# An antibody Fv against a basic surface of a bacterial toxin

The site on this bacterial toxin is crowded with lysine and arginine, interspersed with aromatic and aliphatic side chains. A binder has to accommodate flexible, well-hydrated positive charges while covering the nonpolar patches between them.

Target sequence: MKYKFDYPEEKNLIIKATRGVGFEEIIEAIESGKVLDDIDHFNKRRYPNQRILIVSIKNKVYAVPYVIDKVRKVRFLKTIYPNRNLKKKYLKI

Starting Fv: VH: EVKLVESGGGLVKPGGSLKLSCAASGFIFSYYWMSWVRQSPEKRLEWVAEVLELPDDKYYPDTVTGRFTISRDNAKNILYLEMSSLRSEDTAMYYCTRVLETDDKIGGFDYWGQGTLVTVSA VL: DILLTQSPASLSASVGETVTITCRASENIGDELAWYQQKQGKSPQLLVYNADDLEEGVPSRFSGSGSDTQFSLKINTLQPEDFGTYYCQHYEPFTYTFGGGTKLEIK

Predicted complex (target, then binder):
Amino acid sequence: MKYKFDYPEEKNLIIKATRGVGFEEIIEAIESGKVLDDIDHFNKRRYPNQRILIVSIKNKVYAVPYVIDKVRKVRFLKTIYPNRNLKKKYLKI
Amino acid sequence: EVKLVESGGGLVKPGGSLKLSCAASGFIFSYYWMSWVRQSPEKRLEWVAEVLELPDDKYYPDTVTGRFTISRDNAKNILYLEMSSLRSEDTAMYYCTRVLETDDKIGGFDYWGQGTLVTVSA
Amino acid sequence: DILLTQSPASLSASVGETVTITCRASENIGDELAWYQQKQGKSPQLLVYNADDLEEGVPSRFSGSGSDTQFSLKINTLQPEDFGTYYCQHYEPFTYTFGGGTKLEIK
């Protein structure tokens, strides 16, 4: 991890309320080696600067879209959403 | 009861502009991703815009990029679609939609408004 | 972009029959597919999500199946209120594609 992580605090509160997970938990999982993959956005032509971290927390797999902000030298996390298709793909269940 | 009510459609000339509104009620609006989907006279459905929980997180297909802007006012529970440089192929019924969220997936549209008609004609 | 091909484009069936509508994806989309019903003059309504999960309030005579590239919507014991147009839809956050629709006419 070359750059530190940043994220929008207002969105973090909403995501905790709706999904029971926050950016702090995601960052902790990344730093403890729970990243399953770091992939291009599915629409790379339209969103070439947006990447997706695939992160495992307990029995769930989350997609975490982010952008690299080279001026601020951060990986800016945009949101966190669960994805059962990615869970099946990366955890083979 | 979840309710989505669109307004602001009408007749406009090519090159014109129009702003659609969608009033949302019966759920915590700021918790949901919201989209606009349009249906052509030939009954083809096309997604045209999505906004995540916060106003700055917006996504569009190539067909409307640079011409359409989705926005939301979470204090008023209103979703907007600003359309500019309108073309005849933008003629459609425009639906406000809520993105489905379950505990293991986000995607699909579980609630749709009744739509507002936009006609682009010389 | 992912293309969804529905078949047939239209069909007629009698009340009480069982019908199946298909949706083919141009590439593997896992289970990221929804089905909608649109009655004439109304907006679409979600029937099925995640390929085979029935939306709350949808009659059990509807069922979805399939994965990867081949998907089906089955309607058992067709009722008069089931006529309309059916759409499949691939969803991947920030990108959505619809099939061309299947018009179901009741004889």

All structures here are computer predictions, and each outcome is calculated from the modelled interface rather than measured. Heavy- and light-chain residues carry the prefixes H: and L:, while target residues have none. Numbering runs sequentially along each chain. Each mutant is compared with the parent sequence, meaning the best design up to that point.

## L:N50->W

L:N50->W performs about as well as the parent sequence in silico and is not kept. In CDR-L2, the asparagine only grazes R84, whereas tryptophan packs against it. However, H:K105 loses its hold on N83 and sits near the like-charged R84, which may cancel the benefit.

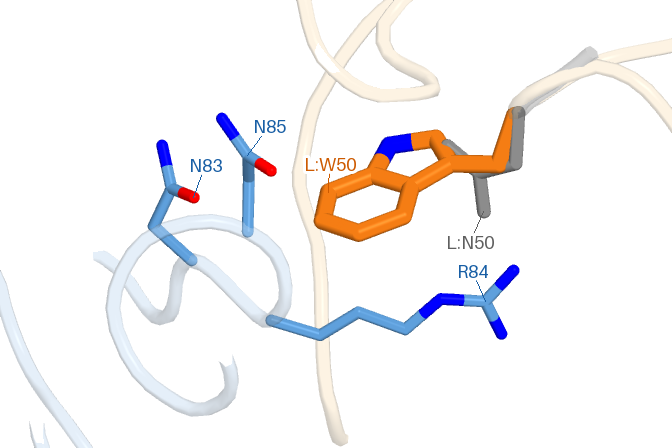
L:N50->W near target N83, R84 and N85, with the old side chain in gray, the new one in orange and target residues in blue. Dashes in these pictures mark polar contacts in a single prediction; the text counts only contacts that most of the models share.

## H:E53->H and L:T95->P

Together, H:E53->H and L:T95->P underperform severely in silico. In CDR-H2, H:E53 forms salt bridges with K11 and R19 and rests on I14, while L:T95 in CDR-L3 merely brushes N43. The mutant has no reliable pose. Losing the carboxylate is a plausible cause, but proline could also distort the light-chain loop.

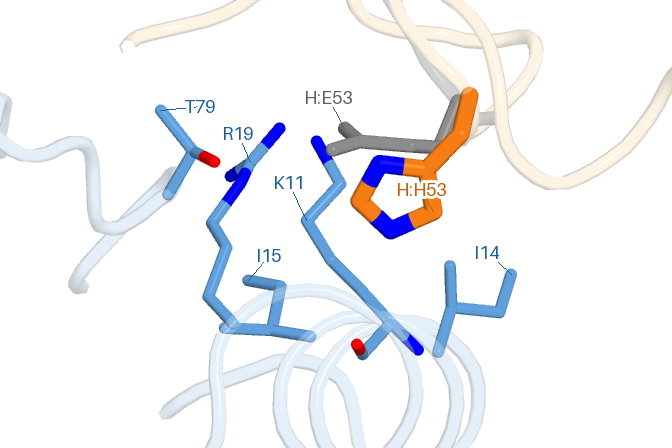
H:E53->H laid onto the earlier design's pose, with target K11, I14, I15, R19 and T79.

## H:E53->A and H:D104->Y

The mutant with H:E53->A and H:D104->Y also underperforms by a wide margin in silico, and cannot be placed confidently on the target. Alanine cannot make the H:E53 salt bridges. Tyrosine replaces a CDR-H3 aspartate that packs on R84 and hydrogen-bonds with it backbone to backbone. Removing acids from a basic site probably hurts, though the separate effects are unknown.

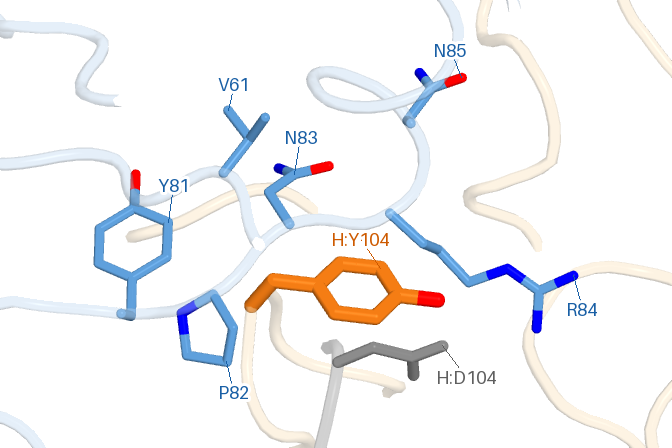
H:D104->Y laid onto the earlier design's pose, with target V61 and Y81 through N85.

## L:N50->E

L:N50->E is level with the parent sequence in silico and is dropped. Glutamate turns a glancing contact with R84 into packing and a salt bridge, and L:T95 settles on N43. Meanwhile, L:E32 loses its hydrogen bond to N83 and L:F94 leaves Y81. Since L:D31 and L:D53 already pair with R84, another acid may add little.

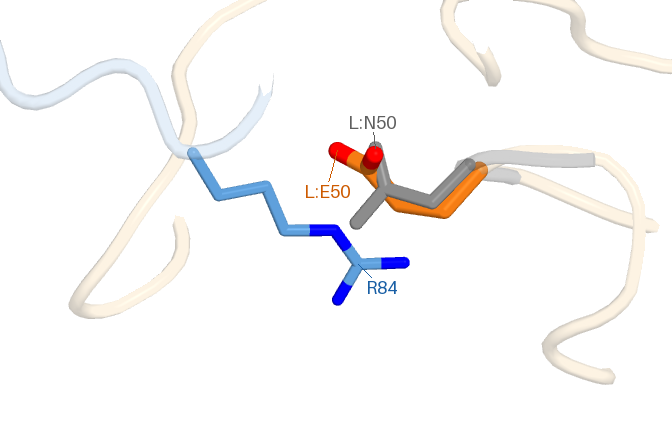
L:N50->E beside target R84.

## H:I106->S

In silico, H:I106->S underperforms heavily. This CDR-H3 isoleucine packs on the ring of Y81, and with serine the complex has no dependable pose. A small polar side chain probably leaves that nonpolar surface poorly covered.

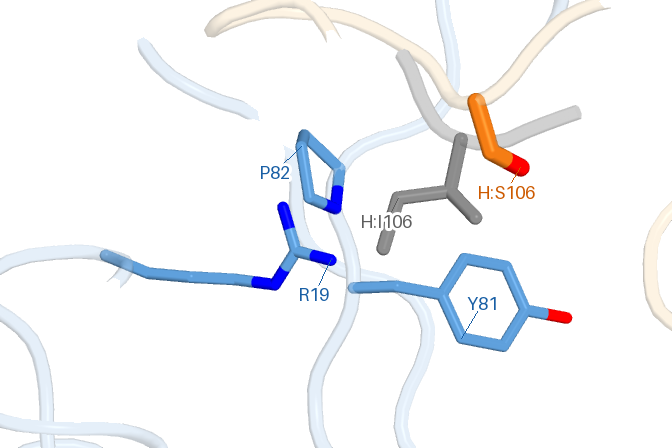
H:I106->S with target R19, Y81 and P82.

## H:I106->F

H:I106->F roughly matches the parent sequence in silico, so isoleucine stays. Phenylalanine keeps the Y81 contact and extends to R19 and P82, and H:D104 gains a backbone hydrogen bond with N83. In exchange, H:E101 stops packing on R19 and H:K105 lets go of N83. Taken with the serine result, this suggests that the position needs hydrophobic bulk but gains nothing from a ring.

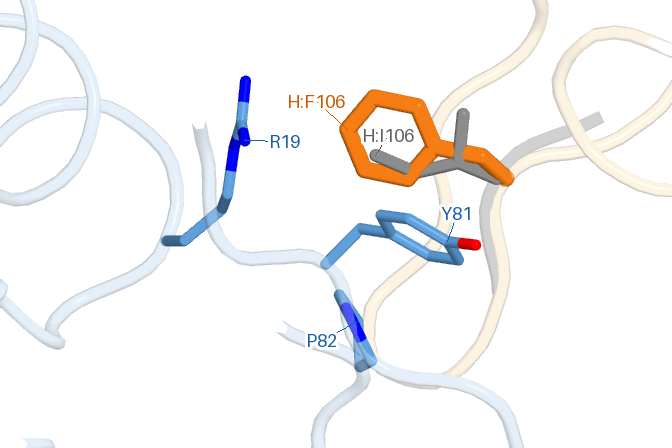
H:I106->F with target R19, Y81 and P82.

## H:D57->N

H:D57->N underperforms in silico. The CDR-H2 aspartate forms salt bridges with K11 and K78, whereas asparagine hydrogen-bonds to K11 and only packs on K78. New contacts of H:Y31 with I14 and H:Y59 with H41 do not make up the difference. The amide may give up the charge without freeing any room for its neighbours.

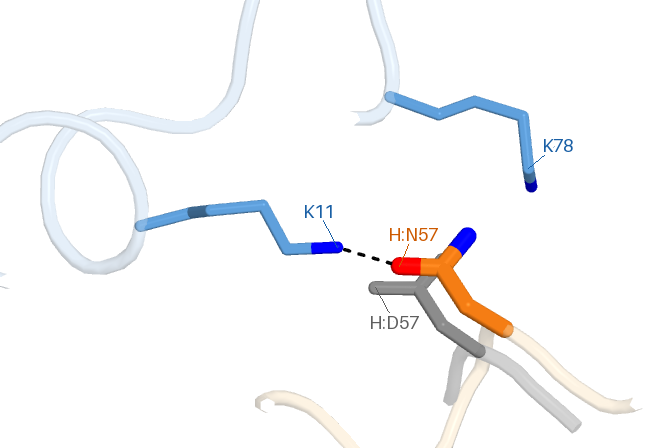
H:D57->N with target K11 and K78.

## H:D57->S

H:D57->S outperforms in silico and becomes the parent sequence. Serine exchanges the salt bridges for hydrogen bonds to the same lysines. Next door, H:D56 gains a salt bridge with K11 and a backbone hydrogen bond to K78. H:E53 gives up its salt bridge to K11 and hydrogen-bonds to T79, while H:K105 no longer packs on N83.

Charge at H:57 is therefore dispensable. The smaller serine seems to let the loop rearrange so that H:D56 takes over K11, a shift not seen with asparagine.

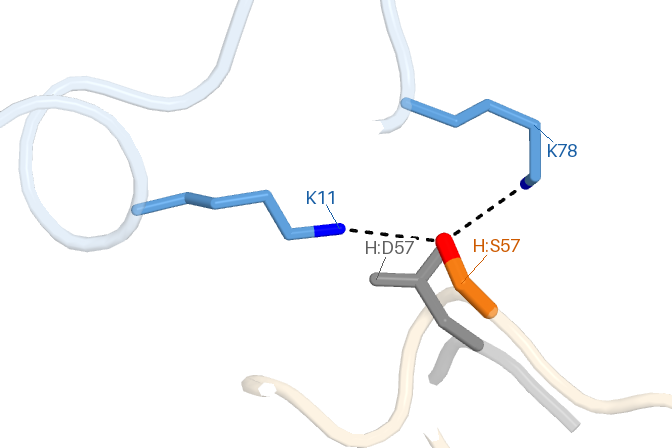
H:D57->S with target K11 and K78.

## H:E101->M

With H:E101->M, the design underperforms markedly in silico. Methionine preserves this CDR-H3 residue's packing on R19 but cannot form its salt bridge. The hydrogen bonds from H:E53 to T79 and H:D56 to K78 also disappear, as does H:D104 packing on R84, although L:D31 gains a backbone hydrogen bond to N85. R19 appears to need a countercharge here as well as cover.

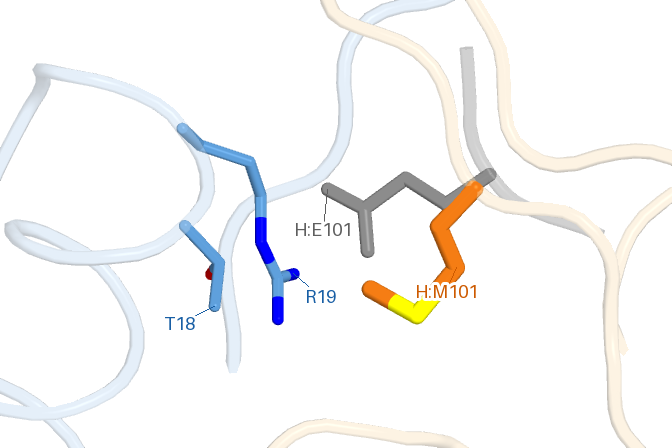
H:E101->M with target T18 and R19.

## H:K105->E

H:K105->E makes no appreciable difference in silico and is not adopted. By now the CDR-H3 lysine only skims P82, N83 and N85. Glutamate hydrogen-bonds to N83 and the R84 backbone, and packs on R84. These contacts do not explain the flat result, though the cost of dehydrating a carboxylate may offset them.

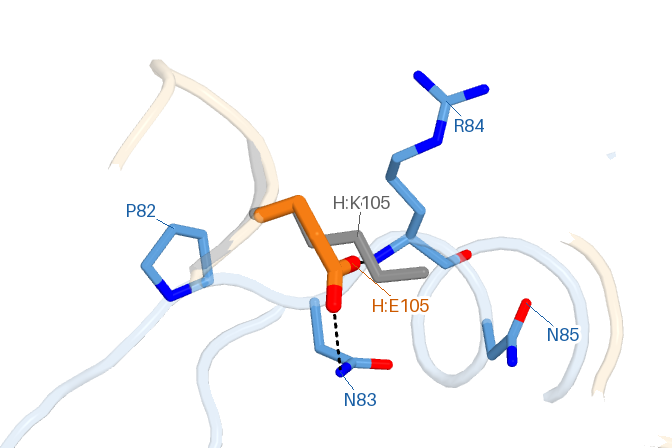
H:K105->E with target P82, N83, R84 and N85.

## H:K105->L and H:I106->P

Combining H:K105->L with H:I106->P gives a mutant that underperforms drastically in silico, with no trustworthy pose. The lysine makes little contact, but the isoleucine packs on Y81 and P82. Proline offers less reach and constrains the backbone, making it the likelier cause given the serine result at H:106. Leucine is not tested alone.

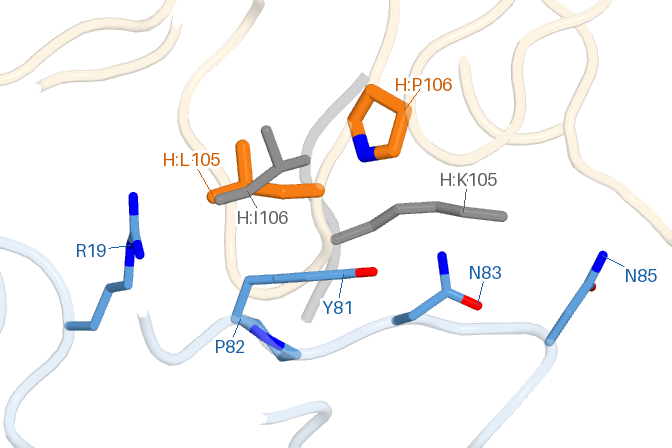
H:K105->L and H:I106->P with target R19, Y81, P82, N83 and N85.

## H:D56->Q

H:D56->Q underperforms sharply in silico. The CDR-H2 aspartate supplies a salt bridge to K11 and a backbone hydrogen bond to K78, while glutamine makes no lasting target contact. H:Y31 also leaves A17, H:E53 loses its bond to T79 and L:F94 leaves P65, despite a new salt bridge between L:D1 and R45. With serine at H:57, the loop apparently relies on this acid as an anchor.

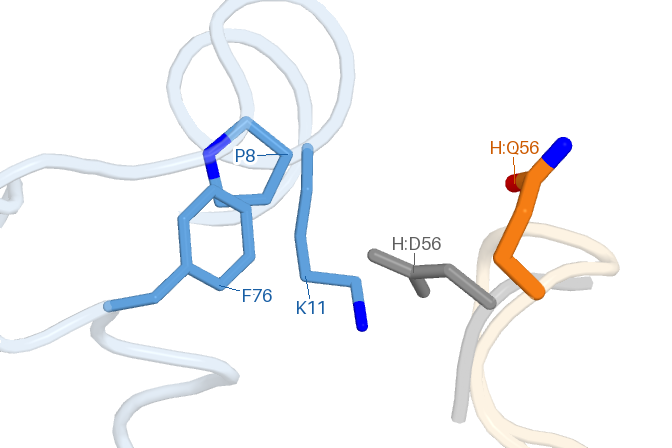
H:D56->Q with target P8, K11 and F76.

## L:P93->N

The L:P93->N mutant underperforms in silico. In CDR-L3, proline packs on Y81, whereas asparagine hydrogen-bonds to that tyrosine and packs on F42. Across the interface, H:D56 loses its bonds to K11 and K78. Proline's rigid, nonpolar ring may help hold the whole Fv in position.

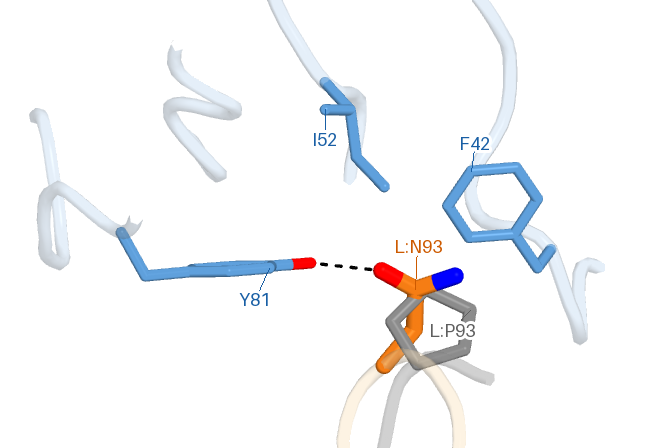
L:P93->N with target F42, I52 and Y81.

## H:K58->T and L:G30->Y

H:K58->T with L:G30->Y outperforms in silico, and both mutations enter the parent sequence. At H:58 in CDR-H2, lysine and threonine alike make only slight contact with Y47. In CDR-L1, tyrosine packs on N85, which glycine hardly reaches, while L:E32 loses its contacts with N83 and N85. The added packing could help, as could removing a positive charge near a basic target, but neither mutation is tested alone.

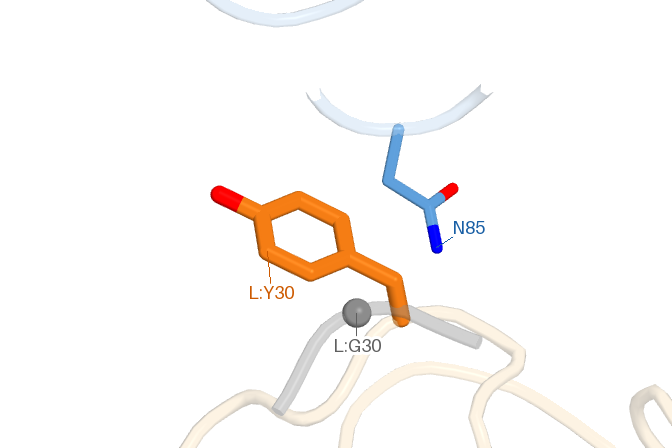
L:G30->Y beside target N85.

## H:Y31->D and H:D104->K

In silico, the pairing of H:Y31->D and H:D104->K underperforms badly, and its placement on the target is uncertain. H:Y31 in CDR-H1 packs on A17 and T18, a surface that a short acid is unlikely to cover well. H:D104 now has a salt bridge with R84 in addition to its packing and backbone bond, so lysine would put like charges together. Either mutation could be responsible.

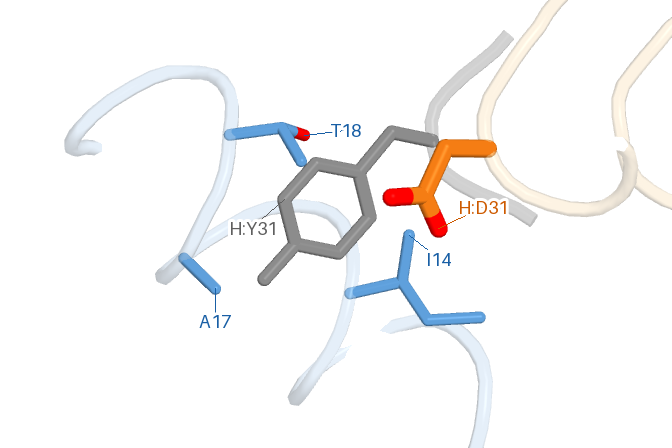
H:Y31->D with target I14, A17 and T18.

## H:L52->T and H:L54->A

The H:L52->T and H:L54->A mutant underperforms substantially in silico. In the parent sequence, these CDR-H2 leucines provide packing: H:L52 on T79, and H:L54 on P8, E10 and K11. Threonine instead hydrogen-bonds to K11, and alanine scarcely reaches K11 and I14. H:E53 takes up K11 as H:D56 and H:S57 lose it, and the H:D56 bond to K78 goes too. Shrinking both side chains probably removes support for the loop's polar network.

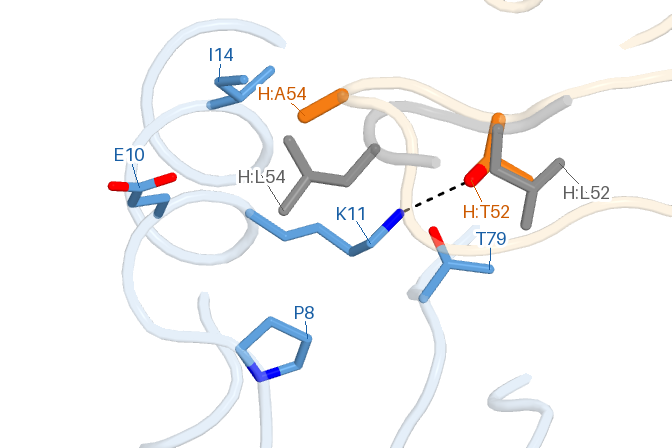
H:L54->A and H:L52->T with target P8, E10, K11, I14 and T79.

## H:P55->N

H:P55->N outperforms in silico and is carried forward. Neither residue at this CDR-H2 position makes sustained contact with the target, and the only contact gained is a restored hydrogen bond from L:E32 to N83. Local contacts do not account for the improvement. Asparagine may let the turn adopt a more comfortable backbone shape.

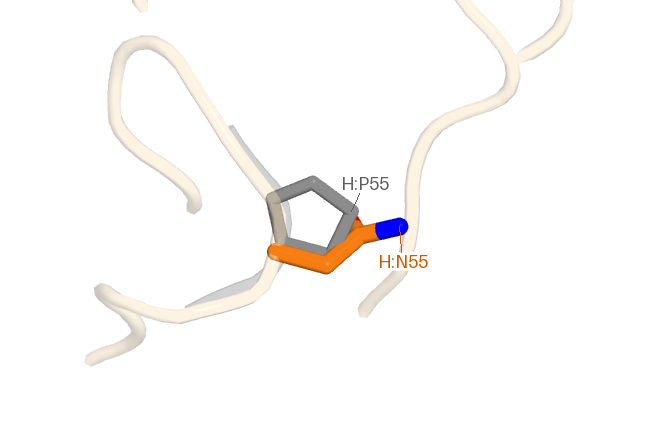
H:P55->N, with no target residue close enough to be drawn.

## H:D56->G and L:F94->M

Making H:D56->G and L:F94->M together, the design underperforms by a large margin in silico. H:D56 pairs with K11, packs on F76 and bonds through its backbone to K78, whereas glycine retains only a faint contact with K11. In CDR-L3, methionine keeps the phenylalanine's Y81 contact but misses P65. H:E53 shifts from I14 to K11 and H:Y31 picks up I14, while H:W33 leaves R19 and T79. The result fits the glutamine mutant at H:56, although methionine may contribute.

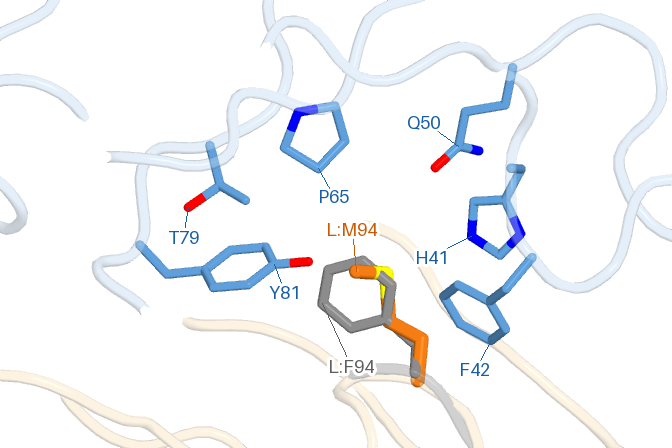
L:F94->M with target H41, F42, Q50, P65, T79 and Y81.

## The final design

The best design carries H:P55->N, H:D57->S, H:K58->T and L:G30->Y. It far outperforms the starting Fv in silico, and its interface is predicted with confidence.

Final Fv: VH: EVKLVESGGGLVKPGGSLKLSCAASGFIFSYYWMSWVRQSPEKRLEWVAEVLELNDSTYYPDTVTGRFTISRDNAKNILYLEMSSLRSEDTAMYYCTRVLETDDKIGGFDYWGQGTLVTVSA VL: DILLTQSPASLSASVGETVTITCRASENIYDELAWYQQKQGKSPQLLVYNADDLEEGVPSRFSGSGSDTQFSLKINTLQPEDFGTYYCQHYEPFTYTFGGGTKLEIK

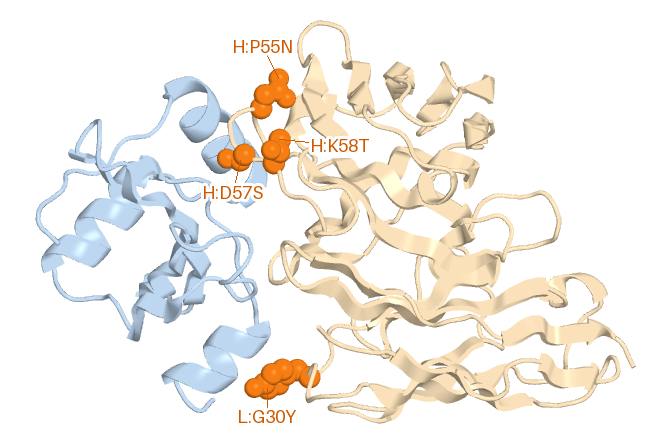
The final complex, with the target in pale blue, the binder in pale orange and side chains that differ from the start as orange spheres.

## What this target wants from a binder

The predictions favor acids at particular places: H:D56 against K11 and H:E101 against R19. H:E53 at R19 and H:D104 at R84 also look worth keeping, though they are changed only in double mutants. Extra acids at L:50 or H:105 bring no computed gain, and H:57 does best with a small, neutral serine.

Between the charges, the models favor nonpolar cover. Y81 is met by H:W33, H:I106, L:P93 and L:F94, with phenylalanine an acceptable alternative at H:106. Paired mutations also support leucines at H:52 and H:54, H:Y31 on A17 and T18, and L:Y30 on N85 together with H:T58. Just off the interface, asparagine is preferred to proline at H:55.

The predictions argue against neutralizing the anchoring acids, placing a positive charge at H:104, trimming the CDR-H2 leucines together, or putting small polar residues at H:106 or L:93.